The target is a Rid family hydrolase from Alphaproteobacteria, possibly a single domain of it: MTSQLKAIVPAGMEGAGPAYGFAPGRVAGGFLFVAGQIGMDRNGNLGQTVQEQASMALNNLELVLKEAGCTLADVVVLNTFHVGDCTTVNEWFLPLKKDIFPAPYPAWTSMGITSLAIPGVLIEISAIAEMPNMRAG

The starting minibinder is: SLEGMSEEERRKELKKRAEEVFEKAKKLAREKFKDDPEKMEEVVEYLEKDIKLVRAGNYGKPNFAKIRHAAGGPPPELERLLEEAFDIIRELQ

Predicted structure:
Amino acid sequence: MTSQLKAIVPAGMEGAGPAYGFAPGRVAGGFLFVAGQIGMDRNGNLGQTVQEQASMALNNLELVLKEAGCTLADVVVLNTFHVGDCTTVNEWFLPLKKDIFPAPYPAWTSMGITSLAIPGVLIEISAIAEMPNMRAG
Amino acid sequence: SLEGMSEEERRKELKKRAEEVFEKAKKLAREKFKDDPEKMEEVVEYLEKDIKLVRAGNYGKPNFAKIRHAAGGPPPELERLLEEAFDIIRELQ
């Protein structure tokens, strides 16, 4: 089990590998590595505000976590990438994130960026989770 | 039991279970937040939105992040119900 490398592909994300050459999640070394999630639904529709996109991106992150048998509590690293007016983003995103990810909280990096790869995307969220059966006591 | 059901019957049963879990979450929220009416009303409002979405067969935009935020980090019993609802919605998507 622990020596296997596998891709984690929730239903609706099957195109990531063939179309774009990435896995939504990869399990290696006792960790789940979650590729950046954005505020887009299964039909390709973006959230209309950055707040809506953040909620959708968090939902998509949870889909990858659940497919791997993880929960939000298993997230140990969180990276968030914010397009646009990043001077105020943490006034709304920080309390949201703090309510989503329970103590002892992930190691969090947040930064402002010029753009993301798909037009109209305003936030991208990647994560690393510890697999439940590899968690040190 | 979902064993032996057609896909249509299975989806109907999952839809019913999702509604039941969200309704149970509403009842729990009213109890757990009875001393904070603004929080209680916000949490219940988002749960009611998700019940309406489930009834409409619309599974693409659930409000789990908003519910968790409205709850100020949900107590464990509420989080357990949200995780259960999430699993059912994931199956229906």

All structures and outcomes here are computed rather than measured, and real binding may differ.

If we swap in H69L, does the binder hold the target any differently? Yes, its predicted hold is far weaker. H69, on the binder's third helix, rests against target P95 and L96 and hydrogen-bonds to target D99. Leucine suits the nonpolar neighbors but cannot make that bond, which may be why the variant has no reliable placement on the target. The starting design remains the current lead.

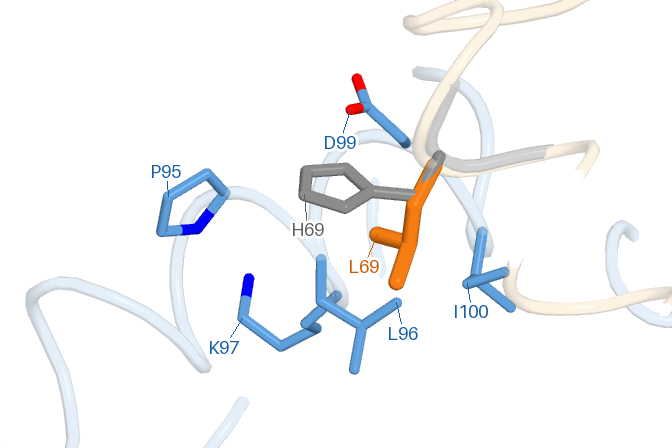
H69L overlaid on the earlier pose near target P95, L96 and D99, with the old side chain gray, the new one orange and target residues blue. These views use one predicted model apiece and draw its polar contacts as dashes; the text counts only contacts that most of the models share.

Is there any binding penalty from K66R+D87E? Yes, a large one is predicted. Binder K66, on the third helix, grazes target S55, and arginine only adds a light touch on target E52. On the fourth helix, binder D87 forms a salt bridge with the target's own K66, which the longer glutamate merely brushes. Binder R90 also stops leaning on that lysine. The lost bridge is a plausible cause, though the changes are not tested separately.

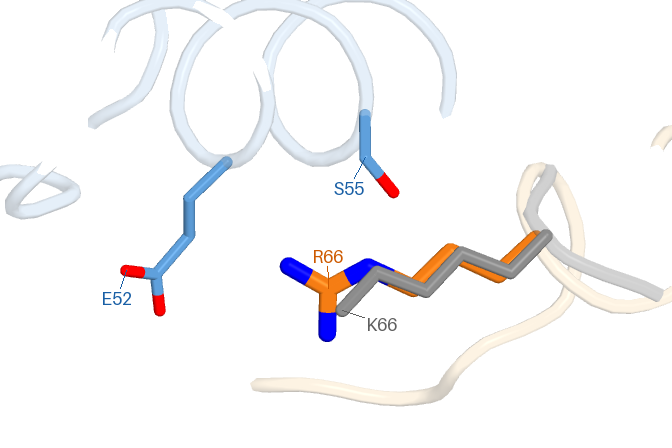
K66R beside target E52 and S55.

How is binding affected by F64L? Very negatively, according to the prediction. F64, on the binder's third helix, only skims target N59, yet with leucine there the binding position becomes uncertain. So slight a contact does not explain the loss; perhaps the ring supports the binder's own fold.

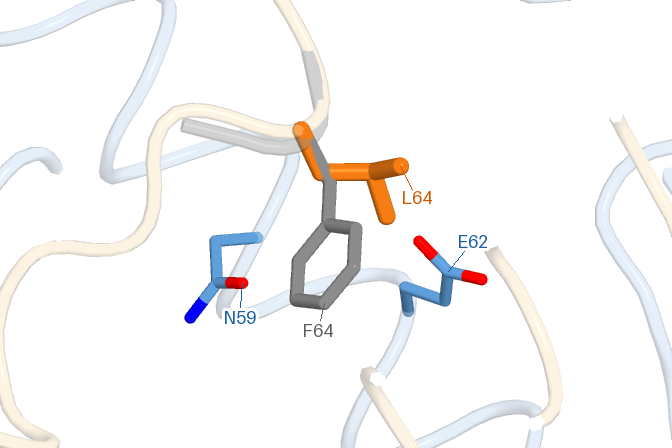
F64L overlaid on the earlier pose near target N59 and E62.

How does F86Q+D87L compare with the current lead in affinity? It is expected to fall far short. On the binder's fourth helix, F86 lies across target N59, E62, L63 and K66, while D87 pairs with that lysine's charge. Glutamine gives up the broad nonpolar ring and leucine gives up the charge, and no dependable complex emerges. Either change could be responsible.

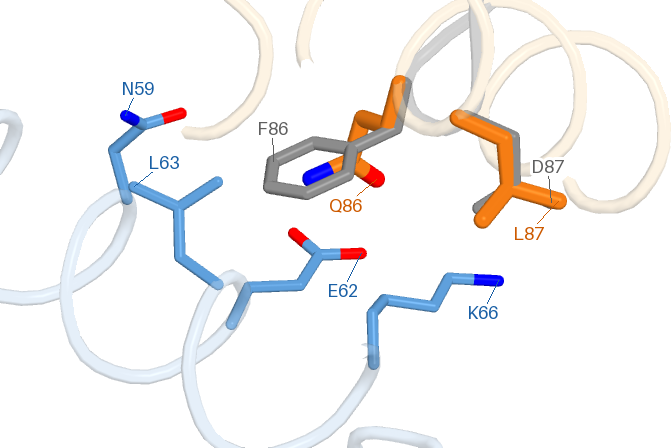
F86Q+D87L overlaid on the earlier pose near target N59, E62, L63 and K66.

How does Q93R affect this binder relative to the current lead? It probably underperforms by a wide margin. Q93, the binder's terminal residue, sits against target R42 and makes a backbone hydrogen bond with it. The variant cannot be placed with confidence. Repulsion between the arginines may contribute, though one substitution cannot establish that.

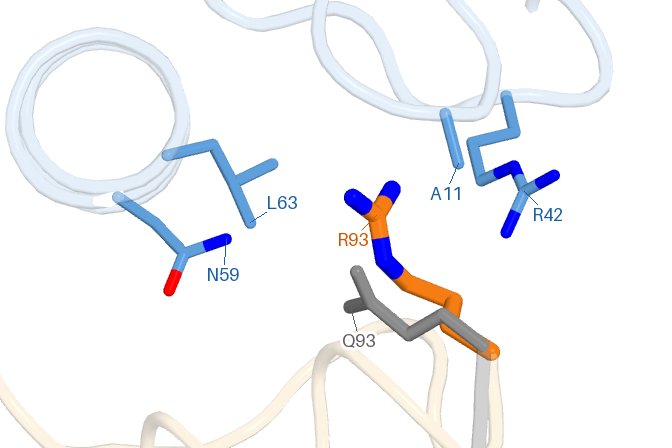
Q93R overlaid on the earlier pose near target R42, N59 and L63.

If we swap in Q93E, does the binder grip the target any differently? Yes, the modelled grip is much poorer. Glutamate keeps both the backbone bond and the contact with target R42, and binder P62 even gains a backbone hydrogen bond to target N59. These contacts do not account for the drop. Since both charges fare badly, neutral glutamine seems the better fit.

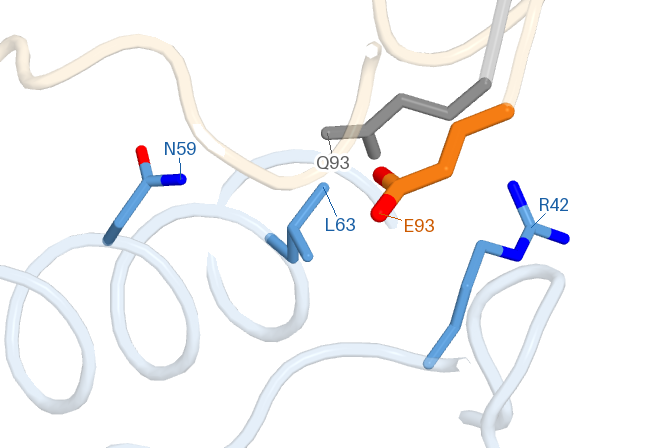
Q93E beside target R42, N59 and L63.

Does E83A carry a binding penalty? Yes, a heavy one in the model. E83, on the binder's fourth helix, makes only glancing contact with target K66 and T71, but the alanine variant has no trustworthy docking position. The acid may complement the lysine's positive charge more than such light contact suggests.

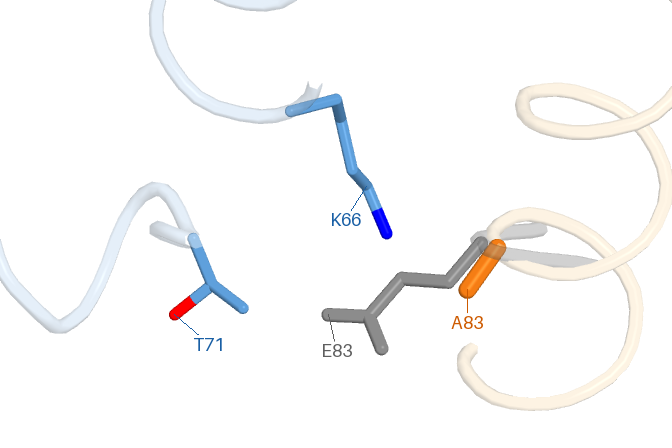
E83A near target K66 and T71.

What does F86L do to binding? It is predicted to weaken it sharply. Leucine keeps this fourth-helix position nonpolar, but the contacts that phenylalanine makes with target N59, E62, L63 and K66 give way to an uncertain complex. With F86 now changed alone, it appears that greasiness is not enough, and that this stretch of target helix needs the large, flat ring.

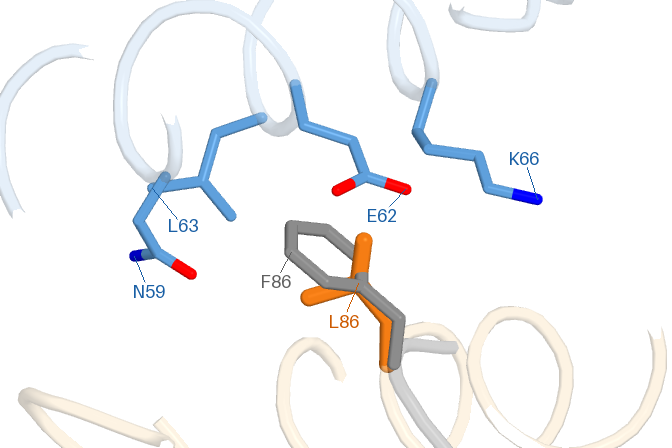
F86L overlaid on the earlier pose near target N59, E62, L63 and K66.

How does the A56E variant compare with the current lead in affinity? It is predicted to outperform it. Position 56, on the binder's second helix, has no consistent target contact as alanine or glutamate. The nearby binder loop does engage, though: G60 and P62 gain backbone hydrogen bonds to target N59, and K61 settles against target M56. Meanwhile binder A65 leaves target S55, and binder R68 leaves target L72 and I100. The benefit looks indirect, perhaps through positioning of the loop. A56E joins the current lead.

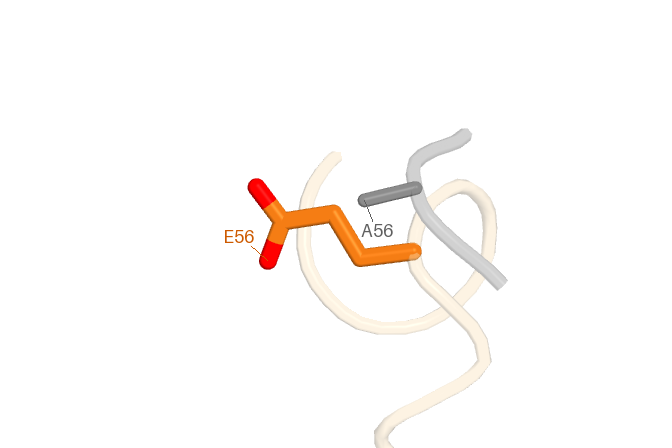
A56E, with the old binder overlaid on the new pose and no target residue close enough to draw.

How does K61F fare against the current lead? It probably underperforms. In the binder's loop, K61 forms a salt bridge with target E52 and lies along target M56; phenylalanine gives up both and meets target D41 instead. Binder G60 loses its bond to target N59, and binder H69 its bond to the backbone of target P95. Gains elsewhere, including a bridge from binder K66 to target E52, evidently do not compensate. Lysine seems to suit this spot by combining a nonpolar stem with a positive tip.

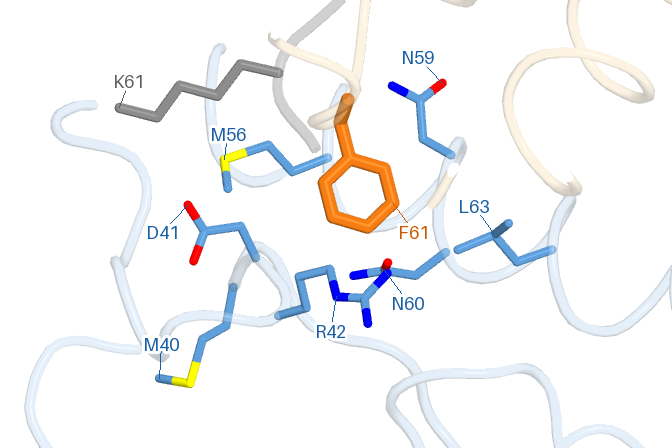
K61F near target D41, M56 and N59.

If we swap in P62A+R68I, does the binder hold on any differently? Yes, it is expected to lose much of its hold. Binder P62 makes a backbone hydrogen bond from the loop to target N59, and binder R68, on the third helix, forms a salt bridge with target E62. Alanine makes the loop more flexible, isoleucine removes the charge, and the model settles on no convincing arrangement. The blame cannot be divided between them.

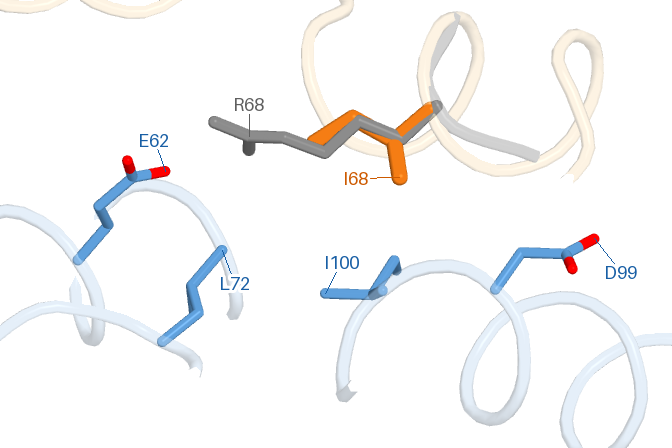
R68I overlaid on the earlier pose near target E62, L72, D99 and I100.

Any binding penalty from R68L+E83Q? Yes, the computed penalty is large. Leucine cannot reproduce binder R68's salt bridge to target E62, and glutamine neutralizes binder E83 where it brushes target K66. The variant's position on the target is left unresolved. Both changes remove a charge that complements the target, so either may matter.

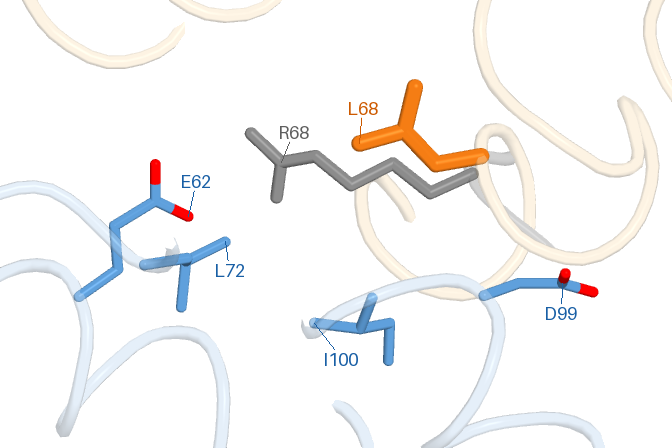
R68L overlaid on the earlier pose near target E62, L72, D99 and I100.

How is binding affected by I89F? The prediction is strongly negative. I89, on the binder's fourth helix, has no lasting contact with the target, yet phenylalanine leaves the complex poorly defined. Interface contacts offer no explanation, although a bulkier side chain might disturb how the binder's helices fit together.

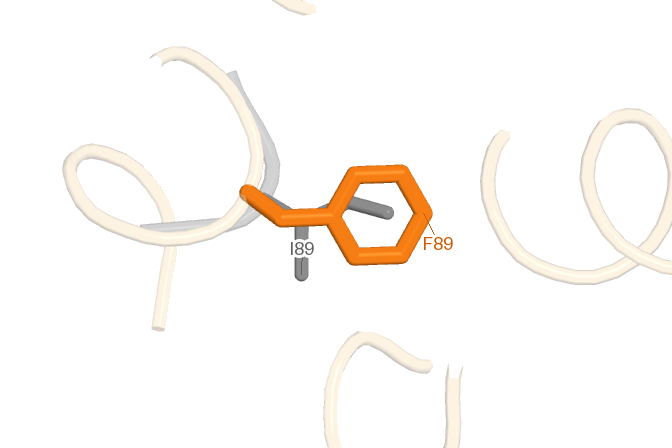
I89F, with no target residue close enough to draw.

Where does F64V stand against the current lead in affinity? In the model it falls far short. Binder F64 still only skims target N59, and valine, like leucine before it, yields no credible placement. Valine is smaller still and less suited to a helix. Both results fit the idea that the ring helps shape the binder.

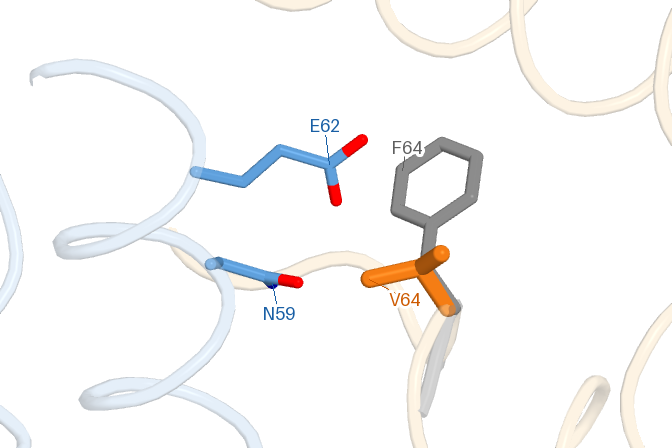
F64V overlaid on the earlier pose near target N59 and E62.

How does K66A+P74Y affect the binder relative to the current lead? It probably performs far worse. Binder K66 lightly touches target Q51, S55 and L96, while P74, in the loop after the third helix, makes no regular target contact. The variant has no dependable binding position, which such sparse contacts do not explain. Losing proline's rigidity could alter the loop, but this round cannot separate the changes.

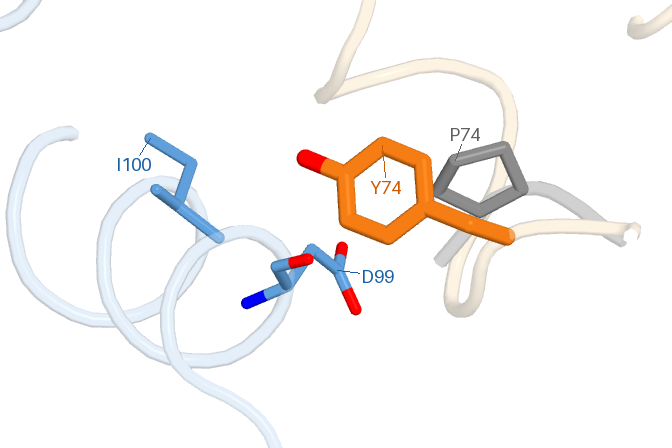
P74Y overlaid on the earlier pose near target D99 and I100.

If we swap in K66A+R90K, does the binder hold the target any differently? Yes, it is predicted to hold on better. Alanine at binder position 66 keeps just a faint contact with target L96. On the fourth helix, K90 preserves arginine's contacts with target L63 and K66 and its salt bridge to target E67, and now also lies against that glutamate. Binder R68 regains target I100 and binder G73 adds a backbone hydrogen bond to target D99, while binder A65 leaves target L58. Neither change earns the credit alone, but tolerance of K66A here points suspicion at P74Y in the previous round. Both changes enter the current lead.

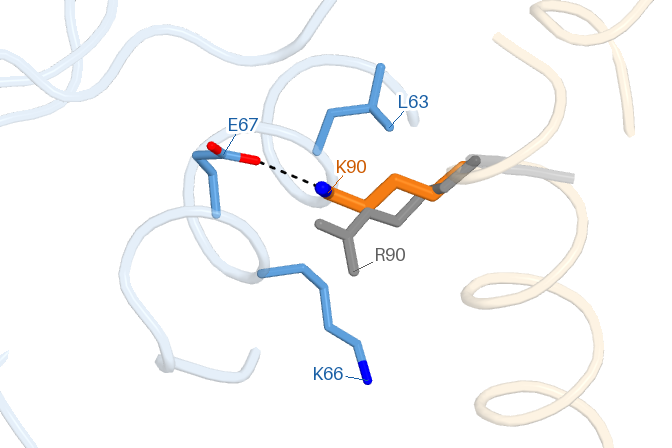
R90K beside target L63, K66 and E67.

Is there a binding penalty from P62L? None; the model predicts a bonus. Leucine keeps this loop position's backbone hydrogen bond to target N59, and neighboring binder K61 gains close contact with target E52. Binder A65 loses target I100, and binder H69 loses its bond to the backbone of target P95. Leucine adds no contact of its own, so the gain may come from a small adjustment of the loop. P62L is carried into the current lead.

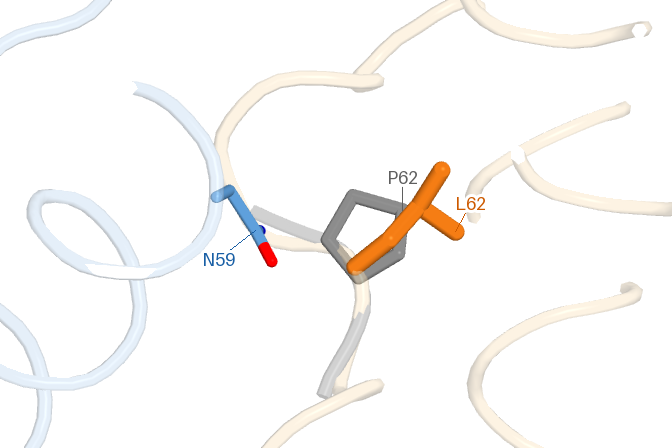
P62L beside target N59.

What happens to binding with R68N? It is expected to suffer greatly. Binder R68 forms a salt bridge with target E62 and lies against target L72 and I100. Asparagine is short and neutral, and the variant cannot be docked reliably. This isolated change agrees with the paired isoleucine and leucine variants, suggesting that the site needs arginine's reach and charge.

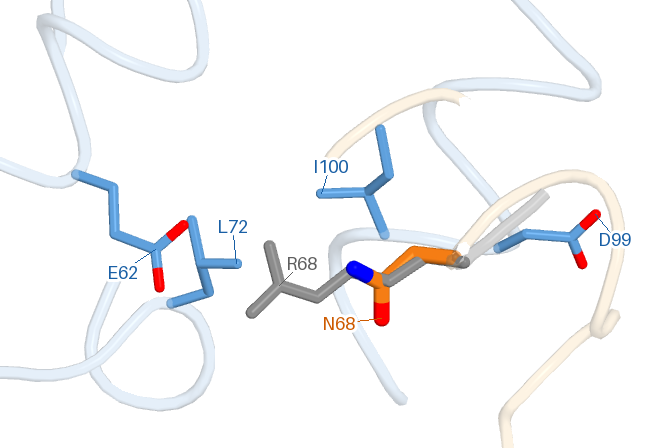
R68N overlaid on the earlier pose near target E62, L72, D99 and I100.

The best design overall carries A56E+P62L+K66A+R90K, and is predicted to bind far better than the start, with a confidently modelled interface: SLEGMSEEERRKELKKRAEEVFEKAKKLAREKFKDDPEKMEEVVEYLEKDIKLVREGNYGKLNFAAIRHAAGGPPPELERLLEEAFDIIKELQ

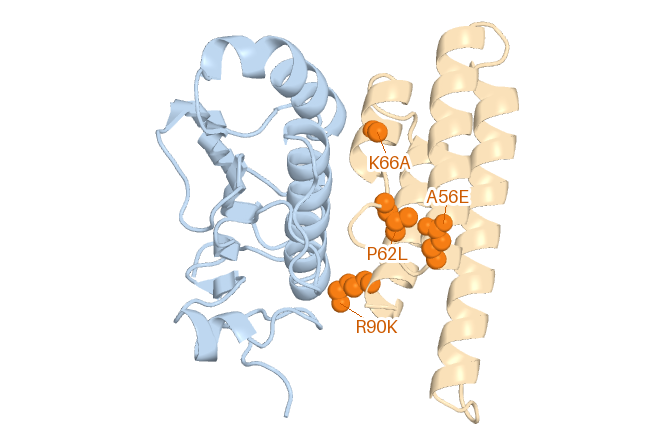
The whole final complex, with the target pale blue, the binder pale orange and the side chains that differ from the start as orange spheres.

For this target, the predictions favor an aromatic ring at binder position 86, spread over target N59, E62, L63 and K66, with complementary charges around it. Binder R68 pairs with target E62, binder K90 with target E67, and binder D87 and E83 with target K66, although E83 also sits near the like-charged target E62. Binder H69 offers a ring to target P95 and L96 and a hydrogen bond to target D99. The binder's loop does best with lysine at 61, facing target E52 and M56, and with backbone bonds from G60 and L62 to target N59. Further backbone bonds link binder G73 to target D99 and neutral binder Q93 to target R42.

The predictions argue against replacing the charged and hydrogen-bonding anchors with nonpolar side chains, shrinking binder F86 or F64, enlarging binder I89, or putting a charged side chain at binder position 93. They favor keeping those residues and adjusting the periphery, as with A56E and P62L, while remembering that a residue with little or no target contact can still matter greatly.